# Shaping a minibinder for an Aquiflexum DUF2147 protein

Our target is a DUF2147 domain-containing protein from Aquiflexum.

Target sequence: MKTLTMISIFLLSSISLKAQESILGHWNTGQENTVIEIKETDGKMEGRIISSDHPKAPLGKLILKELRREENLLKGKLYSPKFDKWFDASFSQQSNDCEVTIKVGWVERKVNWTKLQ

Starting minibinder: ENYLFGHMSDEEFERFYERQIRRVREEDREYMEGLYEDIMERIRERRAEGDSEELRREIRELKESAGILLNIYADGNLFQ

Co-folded model of the target and the binder:
């Protein structure tokens, strides 16, 4: 079991790549049950709001664009309807959790999204 | 109005900060207080350099970024 450290490192790398490749699907943002669908259309991965408990949520609004993989990290742009602004963002998925890092000026803010079945 | 943070006076921004910091989760509060102090120091440095359009723009950008961060940490919401 102790000799599995080197094997675990390789397995962890493989799991990370698979987790990033499975970013497609439905994600609950944890913010008023706002759900984002990430899907690939015409070779582009994009995300849109598909449901929310907020009555004025802009359903169908494009909020993730320019998604691309850079090694073990997915990067792109995240739109905030609240601020009417696009932010640079990165996505680090582990299983059904995704740590979303949003860049505001020179500071980073991290939030967690949860994948829905 | 709340989303034009860069155009707030220093006094308006400080009162906004005082309101928002009380709504930030306790585990994040020390971080946000430190960030606010750093941003205000940067603003003071810019004001001490003089008064030009470039310096005024830099101050607006500092307040804009700080205001957005304070709002996110206080409300935790990007979508509403």
């Amino acid at each position: 079991m102790k000799t599995l450290t080197m094997i675990s490192i390789f397995l962890l790398s493989s799991i990370s790549l698979k987790a990033q490749e499975s970013i497609l699907g439905h994600w609950n943002t944890g913010q008023e049950n706002t759900v984002i669908e990430i899907k690939e259309t015409d070779g582009k991965m994009e995300g849109r709001i598909i449901s929310s408990d907020h009555p004025k949520a802009p359903l169908g609004k494009l909020i993730l664009k320019e998604l691309r993989r850079e090694e073990n990290l997915l990067k792109g742009k995240l739109y905030s309807p609240k601020f009417d602004k696009w932010f640079d963002a990165s996505f680090s998925q582990q299983s059904n959790d995704c740590e979303v890092t949003i860049k505001v000026g020179w500071v980073e803010r991290k939030v967690n999204w949860t994948k829905l079945q | 109005e709340n989303y034009l943070f860069g155009h707030m006076s220093d006094e308006e921004f400080e009162r906004f900060y005082e309101r928002q910091i009380r709504r930030v989760r306790e585990e994040d509060r020390e971080y946000m207080e430190g960030l606010y102090e750093d941003i205000m120091e940067r603003i003071r440095e810019r004001r001490a350099e003089g008064d030009s359009e470039e310096l005024r723009r830099e101050i607006r950008e500092l307040k804009e970024s700080a205001g957005i961060l304070l709002n996110i940490y206080a409300d935790g919401n990007l979508f509403q």

Every structure and binding outcome we discuss is a computational prediction, and none comes from an experiment.

## The third helix and the terminal loops

We begin with binder Tyr73 to Trp, in the third helix, where the tyrosine rests against target Arg109. Predicted binding is essentially unchanged, so the starting design remains our parent sequence. Tryptophan meets the same arginine, and either ring probably offers it an adequate flat surface.

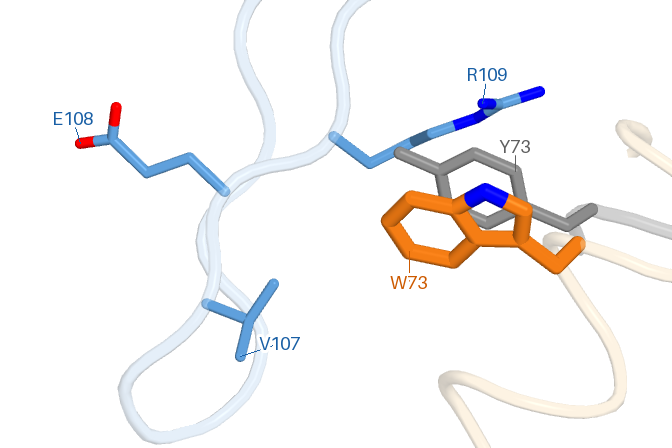
Tyr73 to Trp, with the old side chain in gray, the new one in orange, and target Val107, Glu108 and Arg109 in blue. The close-ups each come from a single predicted structure, whose polar contacts are dashed; the text follows the consensus of the predictions, so the two can differ.

Next we pair Tyr3 to Asn with Asn77 to Gln. In the binder's opening loop, Tyr3 lies against target Lys82 and Phe83; in its tail, Asn77 touches target Gln31 and makes a backbone hydrogen bond with Lys82. The mutant is expected to bind about as well as before. Both new residues only graze the target, but binder Asn2 and Leu4 pick up contacts, which may compensate.

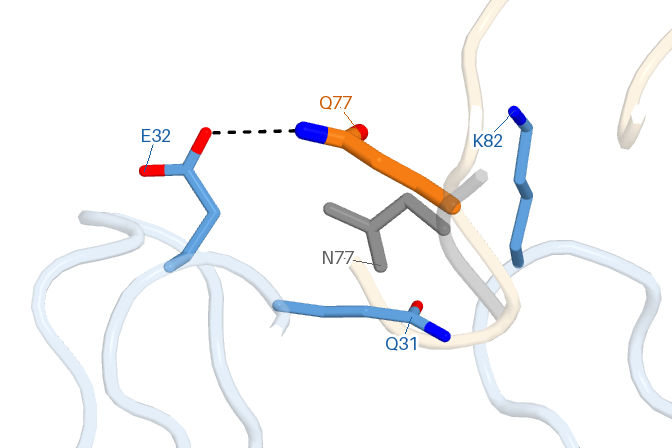
Asn77 to Gln, near target Gln31, Glu32 and Lys82.

What about Asn77 to Thr alone, beside the same target Gln31 and Lys82? Again the prediction holds steady. Threonine hardly reaches either residue, suggesting that the asparagine's contacts contribute little.

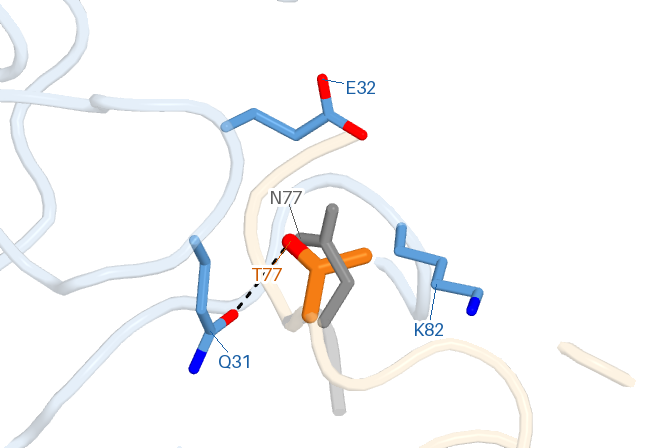
Asn77 to Thr, with target Gln31, Glu32 and Lys82.

One step along the tail, we change binder Leu78 to Phe. The leucine touches target Ser80 and Phe83, with backbone hydrogen bonds to Gln31, Ser80 and Lys82. This is a predicted gain, and the mutant becomes the parent sequence. Phenylalanine keeps the bonds to Gln31 and Ser80, gives up Lys82 and Phe83, and settles against target Leu78, Tyr79, Ser80, Phe87 and Ile102. The larger ring probably fills this mostly hydrophobic patch of strands better.

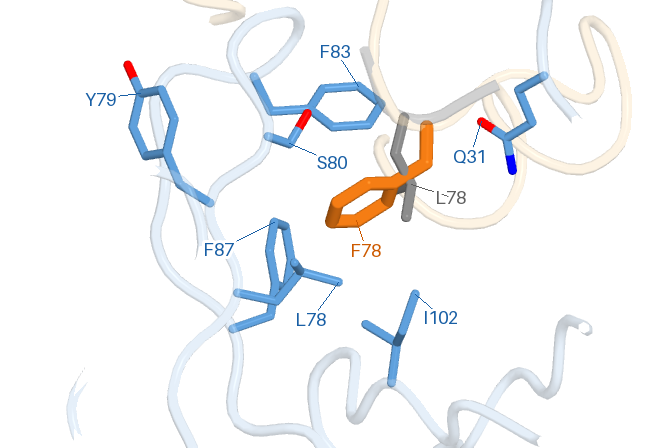
Binder Leu78 to Phe, among target Gln31, Leu78, Tyr79, Ser80, Phe83, Phe87 and Ile102.

Now take Tyr3 to His together with Glu33 to Arg. Binder Tyr3 leans on target Lys82 and Phe83, while Glu33, in the binder's second helix, has no lasting partner on the target. We see neither a predicted gain nor a loss. Neither replacement holds a contact, so the tyrosine looks dispensable, and the charge reversal probably lies outside the interface.

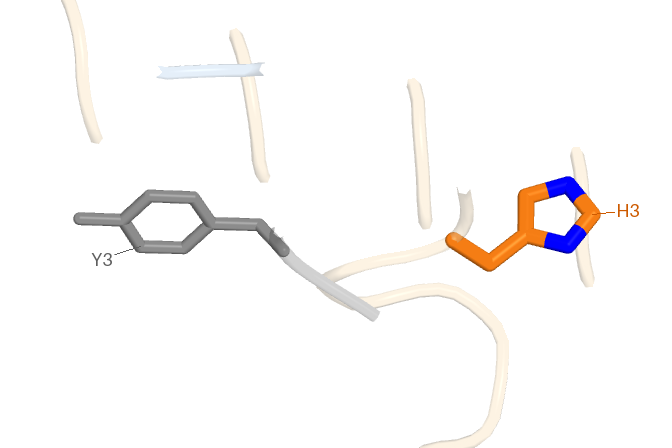
Tyr3 to His, with the old binder overlaid on the new pose and no target residue near enough to draw.

Consider binder Phe79 to His, where the tail's phenyl ring sits on target Thr29 and Pro81. The mutation is predicted to diminish binding. Histidine touches target Thr29, Leu78 and Trp113, hydrogen bonds to Trp113, and adds a backbone bond with Gln31. Those contacts alone don't explain the loss; perhaps they fail to repay the cost of taking a polar ring out of water.

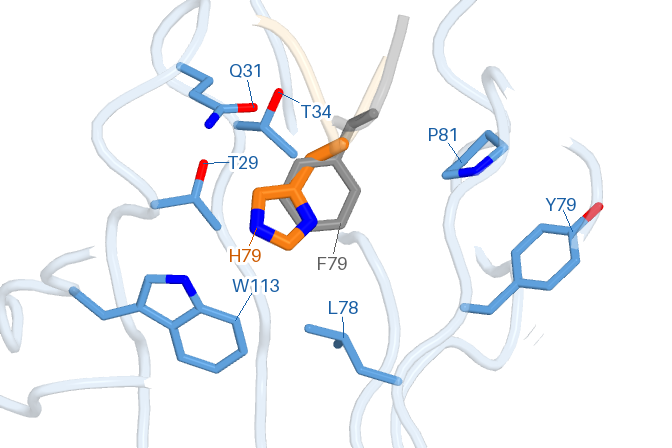
Phe79 to His, with target Thr29, Gln31, Leu78, Pro81 and Trp113.

At the end of the third helix, binder Asp75 forms a salt bridge with target Lys82, and we try Asp75 to Asn. Expected binding stays level. The neutral amide only brushes the lysine, so the bridge seems to be worth little, as is common for charge pairs exposed to water.

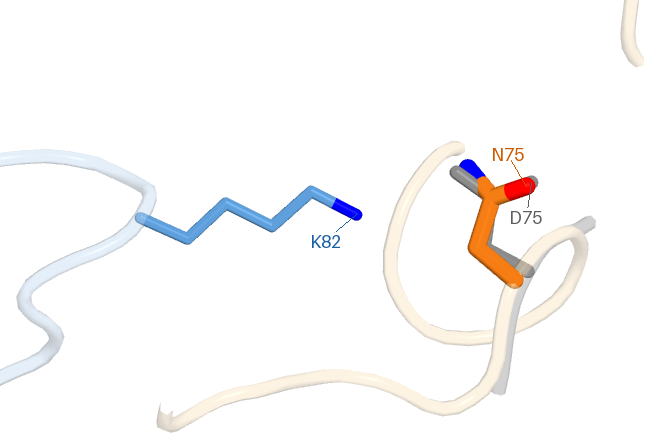
Asp75 to Asn, beside target Lys82.

Our next mutant combines Tyr3 to Trp with Phe78 to Val. Binder Tyr3 contacts target Lys82 and Phe83, and Phe78 covers the patch around target Phe87 and Ile102. This one is expected to be a weaker binder. Trp3 retains both partners and adds a hydrogen bond to the Lys82 backbone. Val78 keeps its backbone bonds, but its packing shrinks to Ile102 alone. An underfilled patch in this pose is the likely cause, although we cannot separate the two mutations.

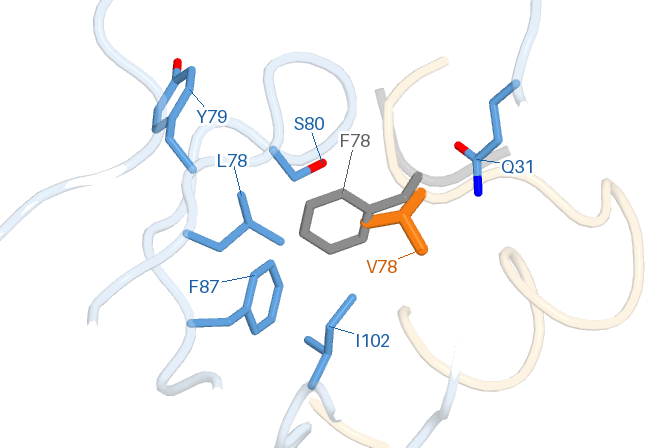
Phe78 to Val, with target Gln31, Leu78, Tyr79, Ser80, Phe87 and Ile102.

Here is Tyr3 to His by itself, replacing the ring that meets target Lys82 and Phe83. The binding prediction scarcely moves. Histidine again makes no stable contact, while binder Phe79 picks up target Thr34, Ile49 and Ile63. Position 3 appears to tolerate a range of side chains.

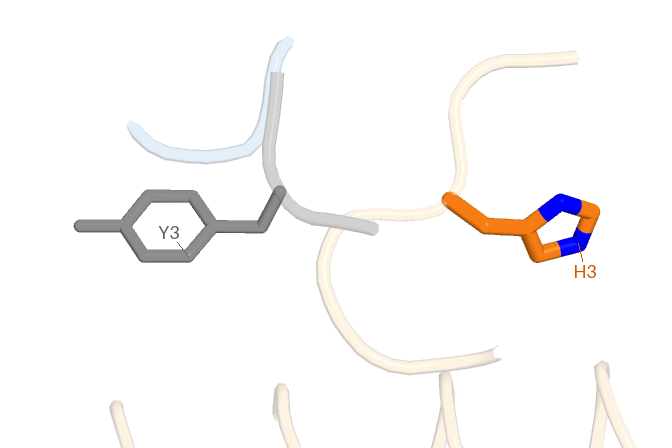
Tyr3 to His, with the old binder superimposed on the new pose and no target residue within drawing range.

Now we make Glu1 to Met and Asp75 to Pro. Binder Glu1 has no regular contact with the target, and Asp75 pairs with target Lys82. The result is a large predicted loss. The mutant cannot be placed on the target with confidence, so we have no contacts to read. Since asparagine was tolerated at 75, losing that charge is an unlikely explanation. Proline may distort the helix end that leads into the tail, though it is not tested alone.

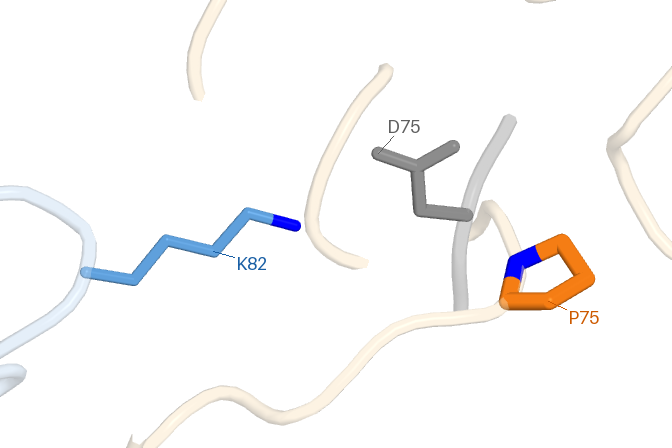
Asp75 to Pro, shown with target Lys82.

Within the third helix, we combine Ser65 to Arg with Ile72 to Val. The serine skims target Val104, Gly105 and Trp106, and the isoleucine presses against target Phe83 and Arg109. Together they are predicted to diminish binding. Arg65 just reaches Val104 and Gly105, while Val72 keeps both partners. The shorter valine may fit less snugly, or the bulky, charged arginine may suit its nonpolar surroundings poorly; the contacts don't decide between them.

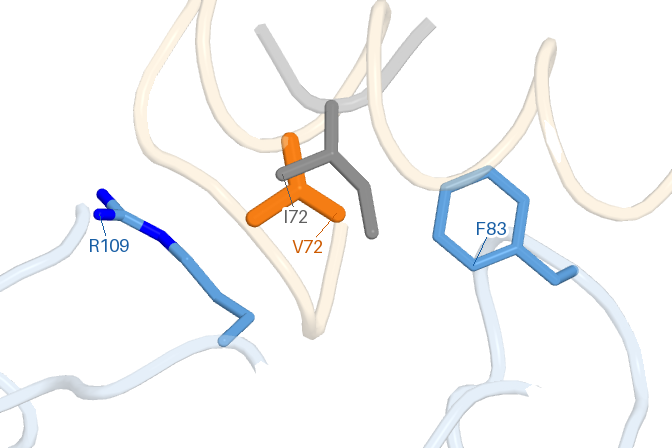
Ile72 to Val, against target Phe83 and Arg109.

## The tip of the tail

Let's return to binder position 79, over target Thr29 and Pro81, with Phe79 to Tyr. Predicted binding is comparable to that of the parent sequence. Tyrosine touches target Thr29, Gln31, Thr34 and Trp113 and hydrogen bonds to Trp113. It preserves the six-membered ring, and the new bond may roughly pay for burying its hydroxyl.

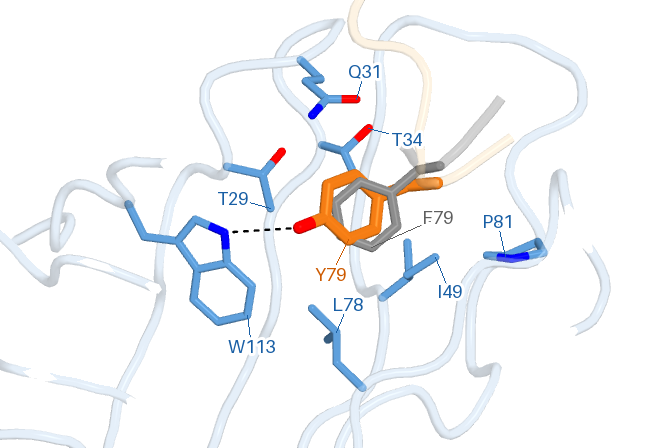
Phe79 to Tyr, with target Thr29, Gln31, Thr34, Pro81 and Trp113.

Suppose we make Phe78 to Ala and Phe79 to Met at once. The first binder ring covers the patch around target Phe87 and Ile102, and the second meets target Thr29 and Pro81. The prediction comes out about even, and we keep the parent sequence. Yet the pose shifts: Ala78 holds no contact, Met79 only grazes target Gln31, and binder Gln80 leaves target His54. These contacts don't explain the outcome, and they caution us that the value of a ring at 78 may depend on the pose.

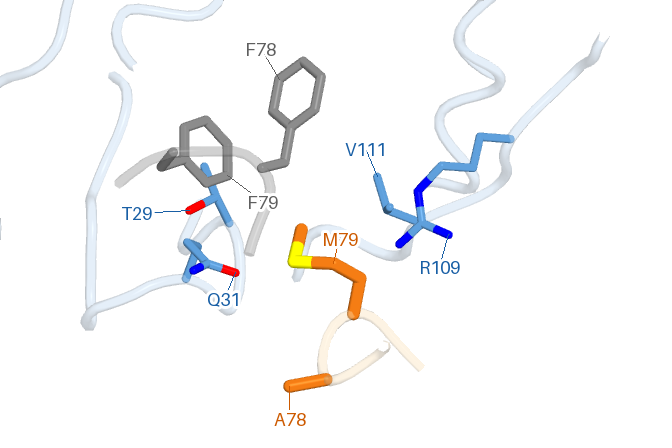
Phe78 to Ala and Phe79 to Met, with the old binder overlaid on the new pose near target Thr29, Gln31, Arg109 and Val111.

Then comes Phe79 to Trp, again replacing the ring on target Thr29 and Pro81. Here we have a predicted loss. Tryptophan hydrogen bonds to target Thr29 and Gln31 and spreads onto Thr34, Ile63, Leu78 and Trp113 while keeping Pro81. A wider footprint need not mean a better fit, and the bulky indole may be awkward to accommodate.

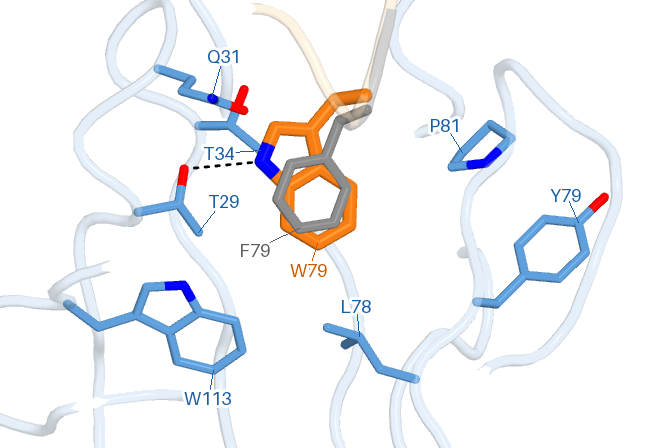
Phe79 to Trp, among target Thr29, Gln31, Thr34, Leu78, Pro81 and Trp113.

At the binder's C terminus we try Gln80 to Phe. The glutamine hydrogen bonds to target Ser52 and rests on His54. This mutation is predicted to boost binding greatly, and we carry it forward. Phenylalanine gives up the hydrogen bond but nestles among target Thr34, Ile49, His54, Ala57, Pro58 and Pro81. That surface is largely nonpolar, so covering it with a ring is probably worth much more than the polar contact.

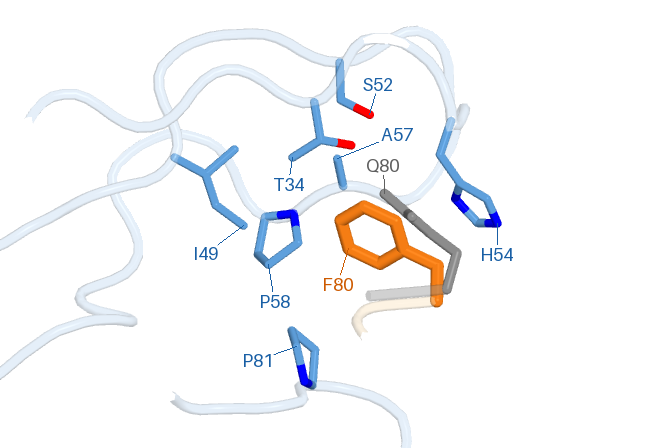
Gln80 to Phe, with target Thr34, Ile49, Ser52, His54, Ala57, Pro58 and Pro81.

## The helical face and the terminal pocket

In the binder's second and third helices, we pair Ile39 to Val with Leu70 to Phe. Ile39 touches target Trp106, whereas Leu70 has no consistent target contact. The mutant is expected to be a stronger binder, and both mutations join the parent sequence. Val39 still meets Trp106, which now also contacts binder Leu35 and hydrogen bonds to binder Asp38. Phe70 stays clear of the target. The helices may settle better around the tryptophan, but neither mutation can claim the credit alone.

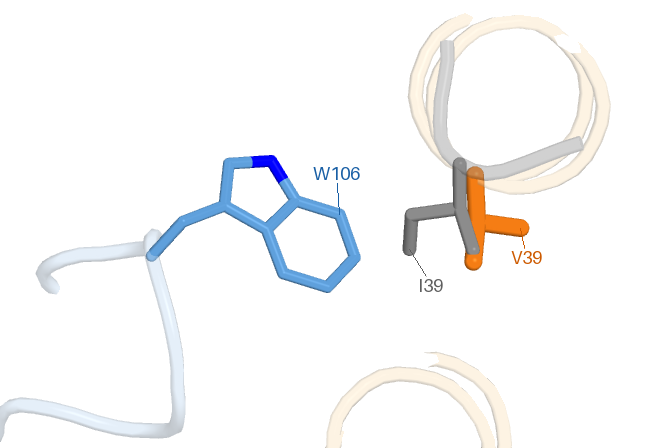
Ile39 to Val, beside target Trp106.

Back at the terminus, we test Phe80 to Ile, where the ring occupies the pocket that includes target Ile49, Pro58 and Pro81. A weaker binder is predicted. Isoleucine keeps target His54 and Ala57 and gains Gln31 and Glu32, but loses Thr34, Ile49, Pro58 and Pro81. Being hydrophobic is apparently not enough here, as the pocket seems to need a ring's reach and breadth.

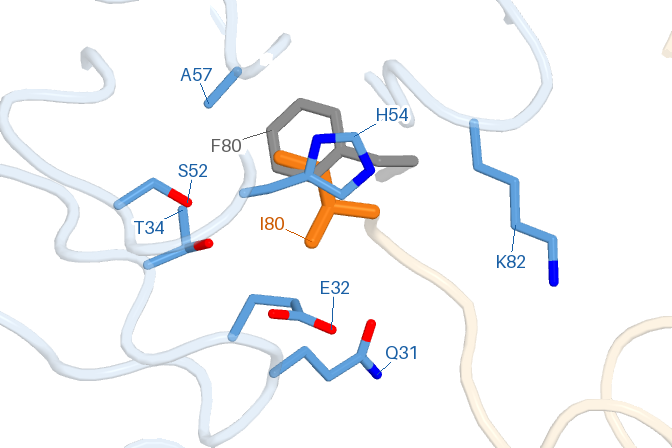
Phe80 to Ile, with target Gln31, Glu32, Thr34, His54 and Ala57.

In the third helix, binder Ile68 sits against target Phe83, Phe87 and Val104, and we make Ile68 to Asn. This is predicted to diminish binding sharply. No reliable bound arrangement emerges. A polar amide probably finds few hydrogen-bond partners among these hydrophobic residues, and asparagine also favors helices less than isoleucine does.

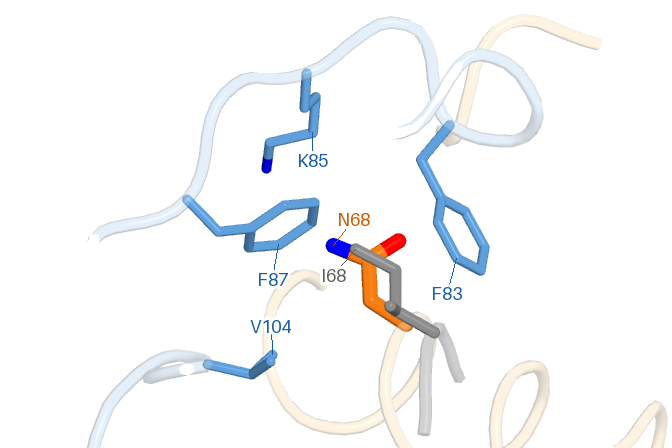
Ile68 to Asn, shown with target Phe83, Lys85, Phe87 and Val104.

## The whole interface

Our best design carries Leu78 to Phe, Gln80 to Phe, Ile39 to Val and Leu70 to Phe. It shows a large predicted gain over the start, with a confidently modelled interface.

Final sequence: ENYLFGHMSDEEFERFYERQIRRVREEDREYMEGLYEDVMERIRERRAEGDSEELRREIRELKESAGILFNIYADGNFFF

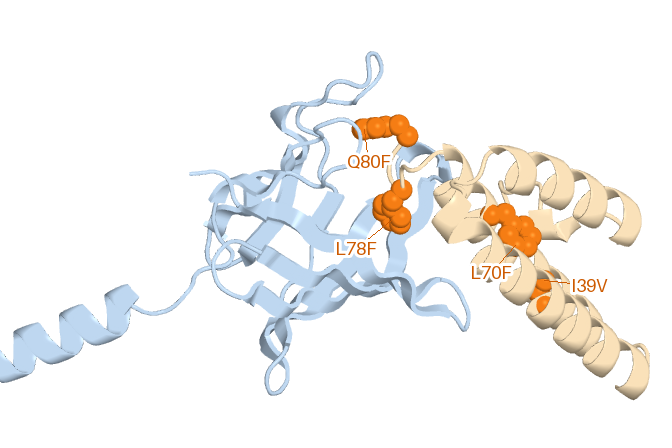
The final complex, with the target in pale blue, the binder in pale orange, and side chains that differ from the start as orange spheres.

So what does this target want? The predictions favor a tail of phenylalanines. Binder Phe80 fills the pocket around target Ile49 and Pro58, where it outdoes both glutamine and isoleucine. Binder Phe78 covers target Leu78, Phe87 and Ile102, although one shifted pose manages without it. At binder position 79, phenylalanine or tyrosine is preferred to histidine or tryptophan.

Along the helices, the predictions favor hydrophobic side chains, most clearly binder Ile68 against target Phe83, Phe87 and Val104. They also favor binder Val39 and Phe70 as a pair, with the second helix gathered around target Trp106, and Ser65 with Ile72 over arginine with valine. Binder positions 3 and 77 look permissive, 73 accepts either ring tried, and 75 does not need its charge.

They argue against a polar residue at 68 and probably against proline at 75. They also warn against choosing a side chain just for its extra hydrogen bonds, since a well-fitted nonpolar surface appears to do more for predicted binding to this target.